# Antibody variants against a serine-type endopeptidase inhibitor

The target is a serine-type endopeptidase inhibitor from fabids.

Target sequence: MSSILLGINPSTAKICPQYCTDQAGYMTCPSSGNTQLSPSCNCCLAPAGCTLYRADGTSICTGT

Starting antibody Fv, numbered sequentially along each chain: VH: QVQLVQSGAEVKKPGASVKVSCKASGYTSTNEWINWVRQAPRQGLEWMGMIRPYNGTTRYAQKFKDRVTMTRDTSTSTVYMELSSLRSEDTAVYYCARLDTSVDIPRLLYWGQGTLVTVSS VL: DIVMTQTPLSLSVTPGQPASISCRSSESLVDSRGRNFLYWYLHKPGQPPQLLIYLASNRESGVPDRFSGSGSGTDFTLKISRVEAEDVGVYYCMQLLQYPYTFGGGTKVEIK

Predicted structure:
Amino acid sequence: MSSILLGINPSTAKICPQYCTDQAGYMTCPSSGNTQLSPSCNCCLAPAGCTLYRADGTSICTGT
Amino acid sequence: QVQLVQSGAEVKKPGASVKVSCKASGYTSTNEWINWVRQAPRQGLEWMGMIRPYNGTTRYAQKFKDRVTMTRDTSTSTVYMELSSLRSEDTAVYYCARLDTSVDIPRLLYWGQGTLVTVSS
Amino acid sequence: DIVMTQTPLSLSVTPGQPASISCRSSESLVDSRGRNFLYWYLHKPGQPPQLLIYLASNRESGVPDRFSGSGSGTDFTLKISRVEAEDVGVYYCMQLLQYPYTFGGGTKVEIK
Repeated sequence: MSSILLGINPSTAKICPQYCTDQAGYMTCPSSGNTQLSPSCNCCLAPAGCTLYRADGTSICTGT
Repeated sequence: QVQLVQSGAEVKKPGASVKVSCKASGYTSTNEWINWVRQAPRQGLEWMGMIRPYNGTTRYAQKFKDRVTMTRDTSTSTVYMELSSLRSEDTAVYYCARLDTSVDIPRLLYWGQGTLVTVSS
Repeated sequence: DIVMTQTPLSLSVTPGQPASISCRSSESLVDSRGRNFLYWYLHKPGQPPQLLIYLASNRESGVPDRFSGSGSGTDFTLKISRVEAEDVGVYYCMQLLQYPYTFGGGTKVEIK
């Protein structure tokens, strides 16, 4: 296996729990502007600066 | 309140298959993952895998991946775990458990009552 | 797979006395945010497992405050400050850091 399933994090080596929430509907990153991306499985797996959102648009967390 | 109700006890012969059901009652949400955990007599708890009822996505423990199939029926809010090629060591109580991931904190919080599967000749 | 080792295998406790259960993992259970993915369950005969402690030290809602969890990394402890008759059962630690999720072998607590 080359990478974590949904949250490839090539710039840093994080140690993240291996569970995948179904709470996140999409993600946005500073580099993507308004473009909705497939969400990372959890907040730890979100790349730095990326925000996970529920489908209704409420924020869950921002990656660090 | 979320409750998980499992099908009744089963007795099977070696080489057969068993299909255990787990129904969410009082709520029809399919958002959270349902995990399957078993306990053989005089042994500890063993995680077998999980299914997301919304889309049927599964993950299986490597030990079981060639013999286990998890499926769902969204119209009845029910998931199923089928274990094939049964052996005597598969005799166990099988539990379904709902993974709560609210606020990025995973917990196996809600458990079904358990289903005894006995494999004997 | 992360191996979870519990000690002791059993305890026989006079009501009102403290009890302590140790859990050691073969790998660190800490994520990059400093959280320890270690959980404690009580399994009573005829009932499903009951979650007591999540993320090493947090009591689940409805769990009496005589239960406490501590530790980090690979070494964790569950303490019961005063054992009561209703605390009888098998205690398991569990990790949720990596698939497959794994449990300790259990510690049976009995009243003598």

All structures and outcomes here are computed predictions, untested by experiment.

## The CDR3 loops and the target's P17–Y19 stretch

What happens when VH N31->R is paired with VH D104->F?

The variant scores level with the starting design, which remains the reference. VH R31 rests against target D22, which the asparagine only grazed. VH F104 gives up the aspartate's side-chain hydrogen bonds to target Y19 and the C43 backbone, and lies against target Q23, R54 and I60. Gains and losses may cancel.

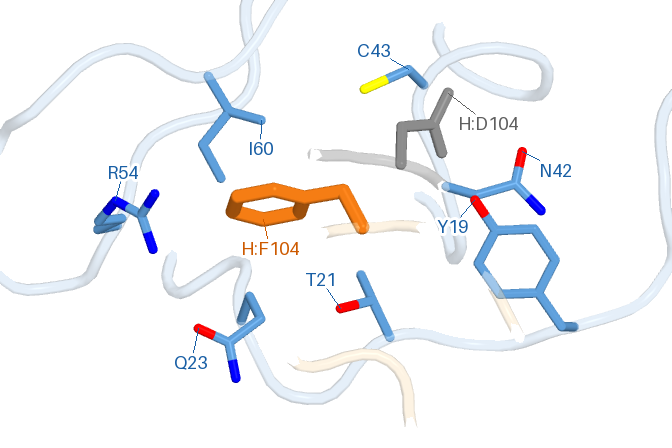
VH D104->F near target Y19, Q23, R54 and I60, with the old side chain gray, the new one orange and target residues blue. Only one of the repeated predictions is pictured each time, with dashes for its possible hydrogen bonds; the text goes by what most predictions agree on, which may be fewer bonds.

How do VH D104->N and VL Y99->E fare together?

They are disfavored by the calculation. In the reference, VH D104 hydrogen-bonds to target Y19 and C43, while VL Y99 both packs and hydrogen-bonds with target Q18. The variant cannot be placed reliably on the target, so neither substitution can be singled out.

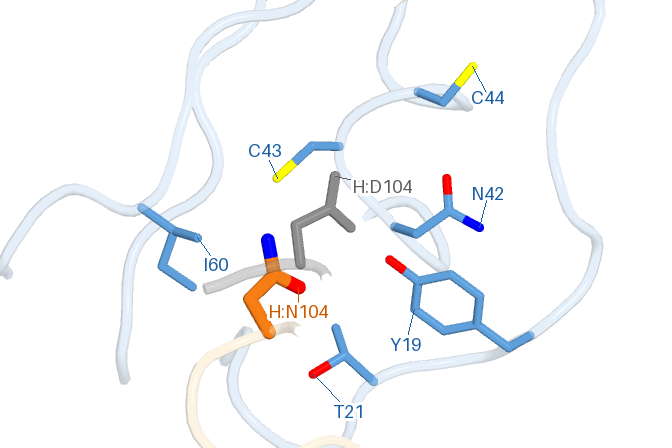
VH D104->N beside target Y19, N42 and C43.

What about VH P106->M with VL L97->Q?

This variant is a poorer predicted binder. It replaces nonpolar side chains that sit against target Y19 and P17, respectively. Disturbed packing is plausible, but the modelled arrangement is too uncertain to show it.

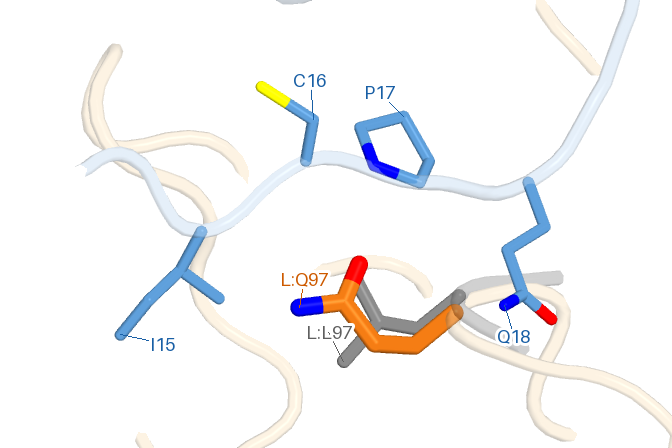
VL L97->Q beside target I15, C16, P17 and Q18.

What does VH P106->T do alone?

It scores below the reference, again without a dependable binding geometry. Proline's ring touches target Y19 and restricts the loop's backbone, so threonine may sacrifice both fit and rigidity.

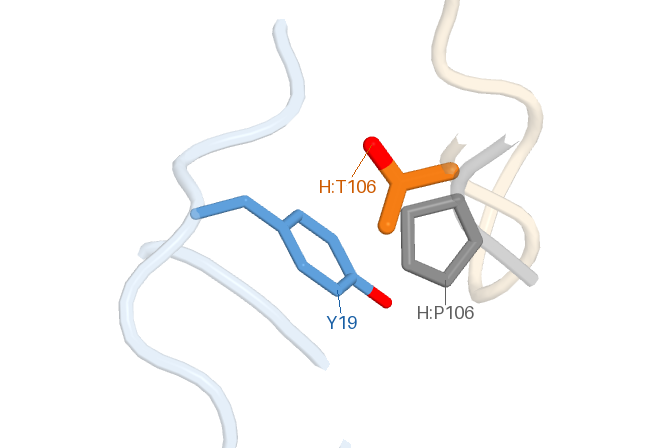
VH P106->T next to target Y19.

Does VL Q98->T matter?

The prediction hardly moves, and the reference stays. Threonine sits more closely against target Q18 than glutamine does, but VL Y101 loses its hydrogen bond to that residue's backbone, perhaps an even trade.

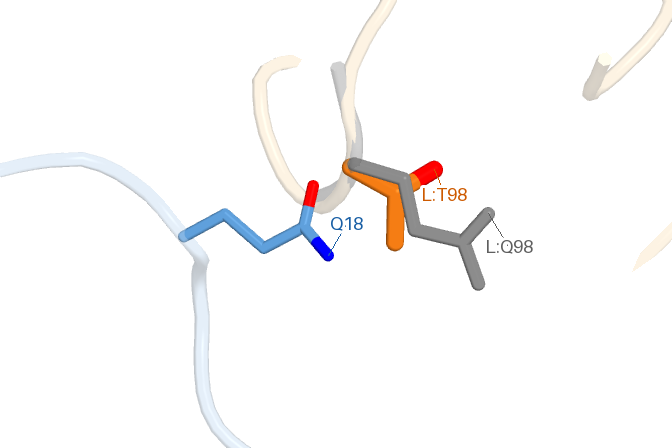
VL Q98->T next to target Q18.

How does VH D104->W compare?

It ties with the reference and is not kept. The hydrogen bonds to target Y19 and C43 disappear, and the broad indole ring covers target T21, Q23 and I60. As with phenylalanine, aromatic packing seems to compensate for lost polar contacts.

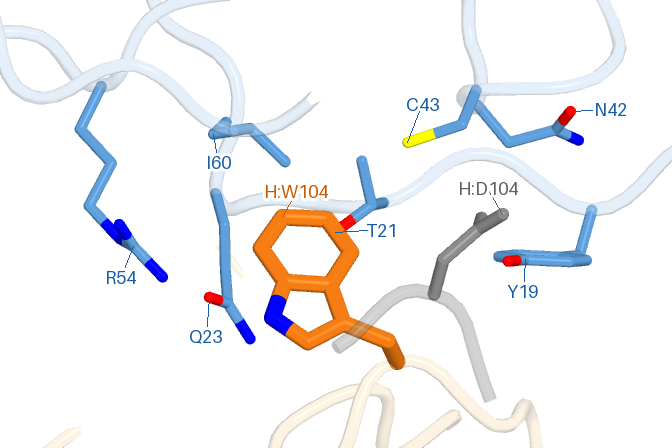
VH D104->W among target Y19, T21, Q23, C43 and I60.

What comes of combining VH V103->D with VL L97->F?

The pair scores far above the reference and takes its place. VL F97 keeps the backbone hydrogen bond with target Q18 and extends its packing from P17 to I15 and C16. Nearby, VL R33 meets target C43, while VL R35 and F37 engage target Y19. VH 103 has no persistent target contact before or after, and the credit cannot be divided between the substitutions.

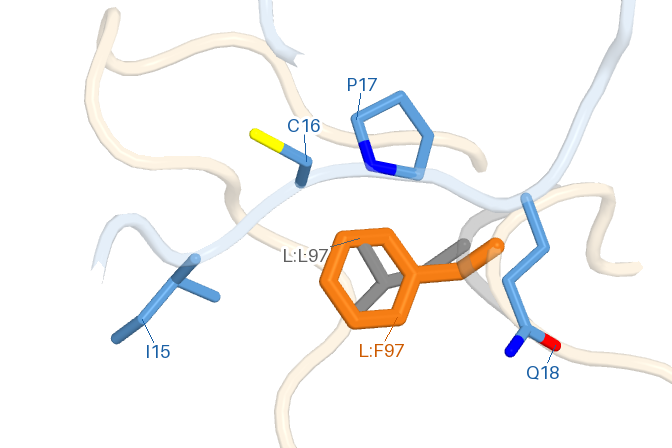
VL L97->F alongside target I15, C16, P17 and Q18.

## Around target Q18, D22 and C43

What is the effect of VH W33->Y plus VL Y99->N?

The calculation is indifferent, so neither is carried forward. The smaller side chains lose their packing against target C20 and Q18, respectively. A new salt bridge between VH D103 and target R54 may help offset this.

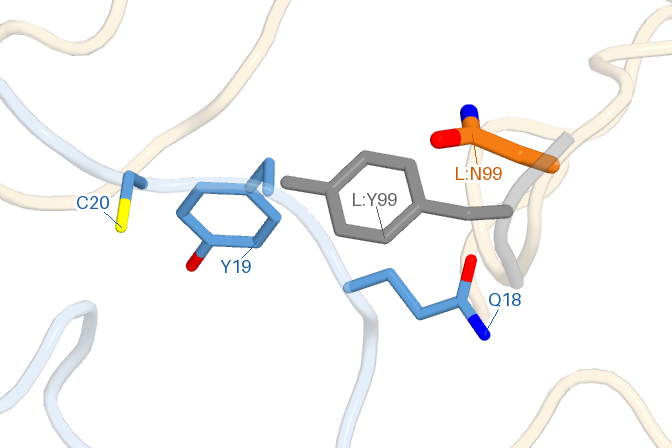
VL Y99->N near target Q18, Y19 and C20.

Where does VH D104->V rank?

It is predicted to destabilize the complex. Valine keeps the backbone hydrogen bond to target Y19 and touches I60 instead of C43, but its side chain cannot hydrogen-bond. VL R35 also loses its bond to target Y19. Valine is probably too small to compensate as the aromatic rings appear to.

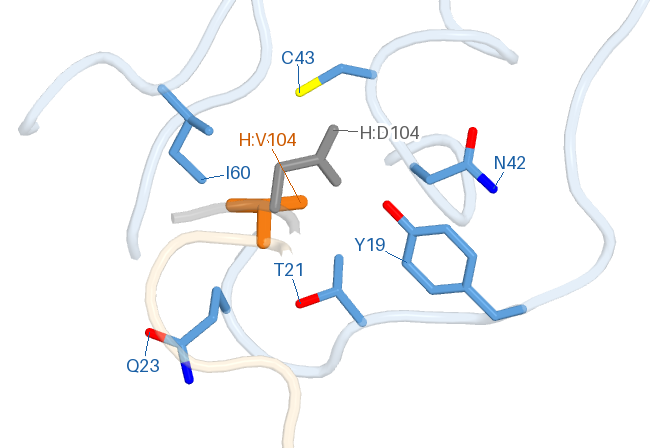
VH D104->V among target Y19, C43 and I60.

Does VL R33->N change anything?

It scores about the same and is set aside. Arginine lies along target C43 and C44, whereas the shorter asparagine only brushes C44 and T64. That packing apparently contributes little.

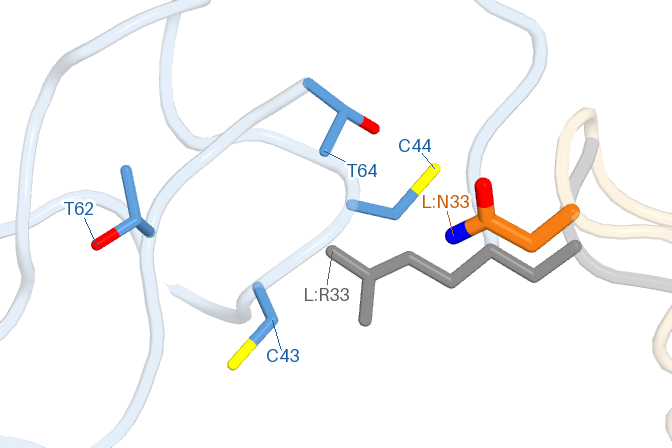
VL R33->N near target C43, C44 and T64.

What follows from the charge reversal VH E32->R?

The variant is an equivalent predicted binder, leaving the reference unchanged. Glutamate sits near the similarly charged target D22, while arginine forms a salt bridge and a backbone hydrogen bond with it. The cost of stripping water from the charges may cancel the attraction, as may weaker packing by VH T101 and VL R33.

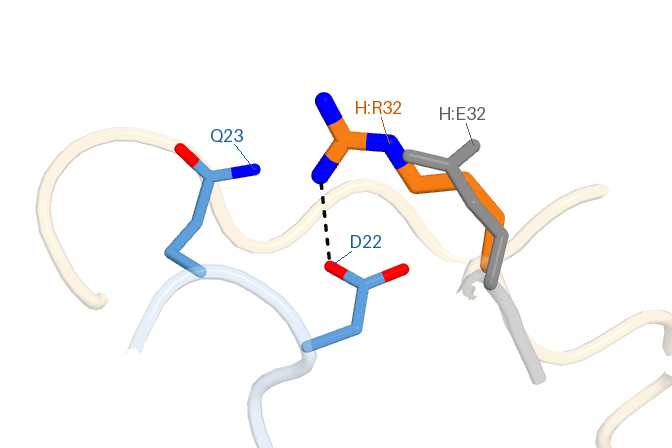
VH E32->R beside target D22 and Q23.

And VL L96->V?

It is neither favored nor disfavored, and leucine stays. Both side chains only skim target P17 and Q18, suggesting a peripheral position, although VH T101 loses its contact with target Y19.

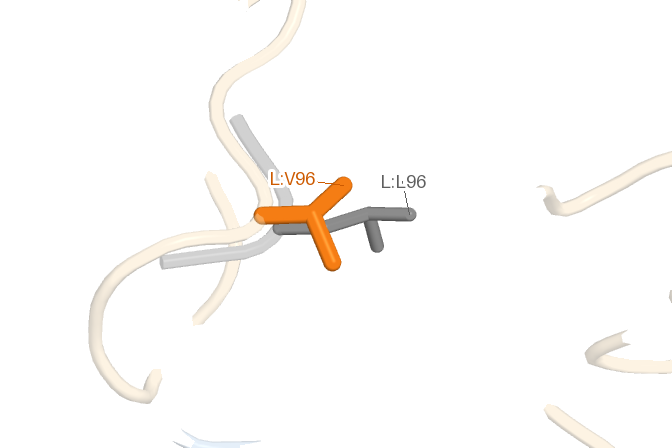
VL L96->V, with no target residue close enough to be drawn.

How do VH N31->Y and VL Y99->T perform?

Together they score below the reference. VH Y31 leans on target D22, and VL T99 exchanges packing against target Q18 for a hydrogen bond. VH W33 loses touch with target C20 and VL Y101 loses its bond to target Q18, but similar losses are tolerated in the VL Y99->N variant. The contacts do not clearly explain this result.

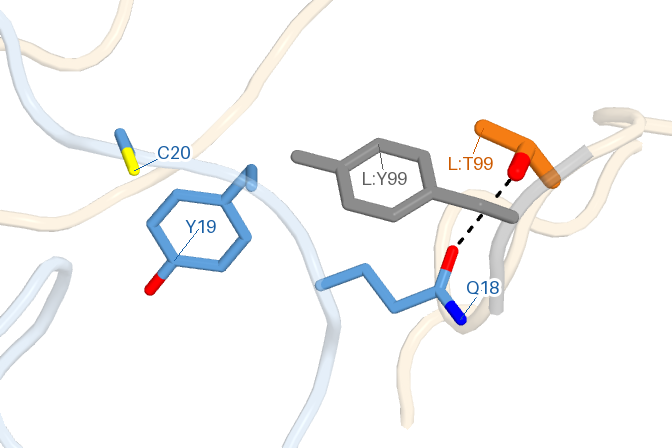
VL Y99->T near target Q18, Y19 and C20.

## Along the target loop from I15 to Q23

What do VH Y54->K and VH T101->A do together?

They are favored by the calculation, and the variant becomes the reference. VH 54 makes no lasting target contact in either form. VH A101 still packs against target Y19 and T21, with a backbone hydrogen bond to T21 replacing threonine's side-chain bond. VH D103 gains a backbone hydrogen bond to target Q23 and a salt bridge with target R54. Alanine may let the loop settle closer, though its effect is not isolated.

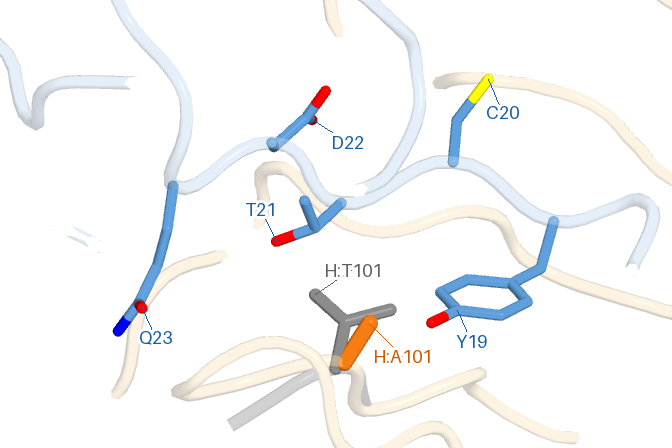
VH T101->A beside target Y19, T21 and Q23.

What if VL F97->L restores the starting residue?

The result is a better predicted binder and the new reference. Leucine touches target I15 and P17 but not C16, and VL 97, Y99 and Y101 lose hydrogen bonds to target Q18. Meanwhile VH S29, N31 and L99 gain contacts with target D22, T21 and Y19, respectively, suggesting a shift toward VH. The earlier large gain may therefore owe more to VH V103->D than to phenylalanine, although the surrounding sequence now differs.

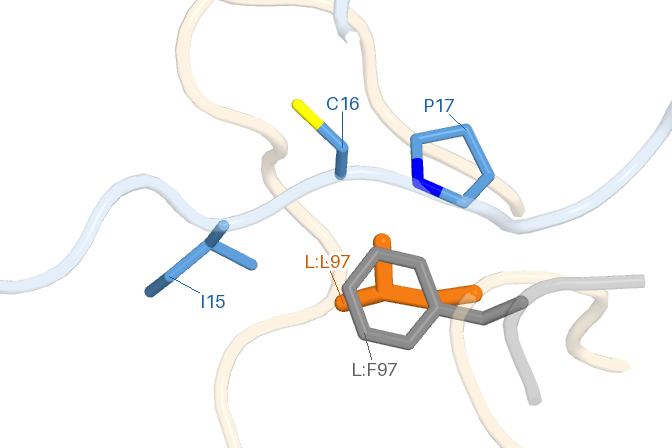
VL F97->L alongside target I15, C16 and P17.

How does VH E32->K fare with VH A101->T?

The pair is disfavored by the calculation. VH E32 in this reference packs against target T21 and D22 and hydrogen-bonds to the D22 backbone. Lysine instead forms a salt bridge with target D22, and threonine hydrogen-bonds to target T21 and D22, but the contacts just gained by VH S29, N31 and L99 vanish. Close fit may matter more here than added polar bonds.

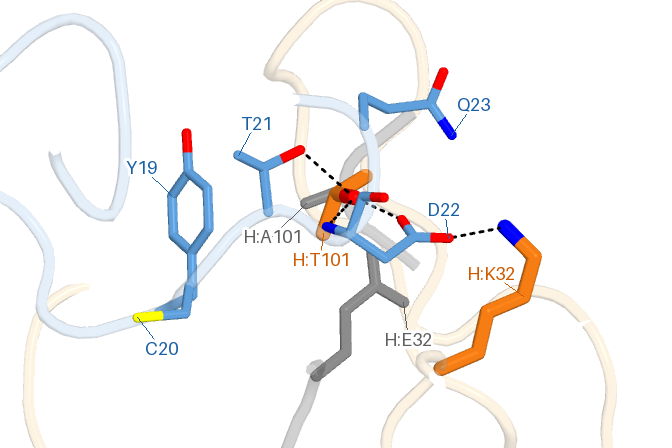
VH A101->T and VH E32->K near target Y19, T21 and D22.

What happens with VH L99->V and VH A101->F?

The variant scores far below the reference. The shorter valine no longer reaches target Y19. Phenylalanine lies against target Y19, C20 and T21 but lacks alanine's backbone hydrogen bond, and VH S29, N31 and E32 lose contacts with target T21 and D22. The ring may wedge the surfaces apart, though either substitution could be responsible.

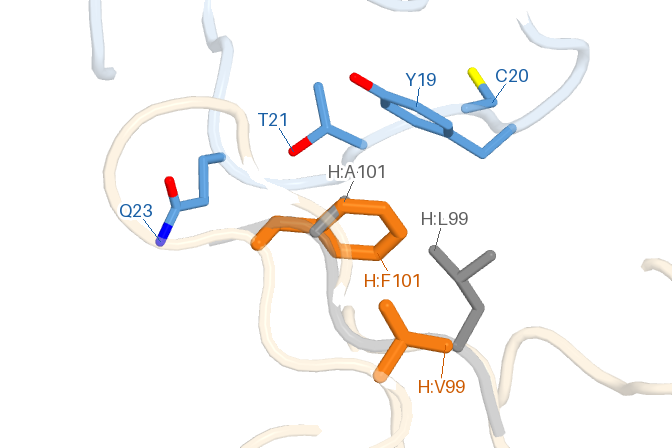
VH A101->F and VH L99->V near target Y19, C20 and T21.

## The whole interface

The best design carries VH Y54->K, T101->A and V103->D, with VL back at its starting sequence. It is a far better predicted binder than the start.

Final design: VH: QVQLVQSGAEVKKPGASVKVSCKASGYTSTNEWINWVRQAPRQGLEWMGMIRPKNGTTRYAQKFKDRVTMTRDTSTSTVYMELSSLRSEDTAVYYCARLDASDDIPRLLYWGQGTLVTVSS VL: DIVMTQTPLSLSVTPGQPASISCRSSESLVDSRGRNFLYWYLHKPGQPPQLLIYLASNRESGVPDRFSGSGSGTDFTLKISRVEAEDVGVYYCMQLLQYPYTFGGGTKVEIK

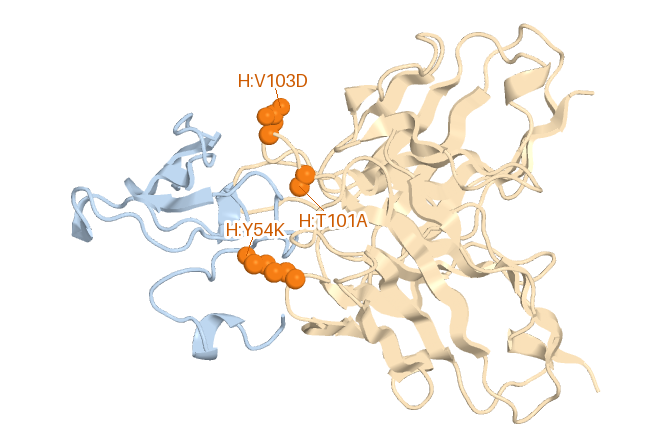
The final complex, with the target pale blue, the binder pale orange and side chains that differ from the start as orange spheres.

What does this target want from a binder?

The predictions favor a close fit around its I15–Q23 loop, especially Y19. In CDR-H3, that means leucine at VH 99, a small residue at VH 101 and proline at VH 106, all against target Y19, with aspartate at VH 103 facing target R54. VH 104 suits a hydrogen-bonding aspartate, although large aromatics are tolerated in the starting background.

On one flank, VH Y27, S29, N31 and E32 offer hydrogen bonds to target T21 and D22. On the other, VL F37 and L97 give target P17 a nonpolar surface, with leucine preferred over phenylalanine at VL 97 in the final setting. VL S32 bonds to the target I15 backbone, and VL Y99 covers target Q18. VL 33, 96 and 98 tolerate the substitutions tried.

The calculation argues against threonine at VH 106 and valine at VH 104 and, from paired substitutions only, against enlarging VH 101 or shortening VH 99. Placing a positive charge opposite target D22 brings no predicted gain in any variant tried.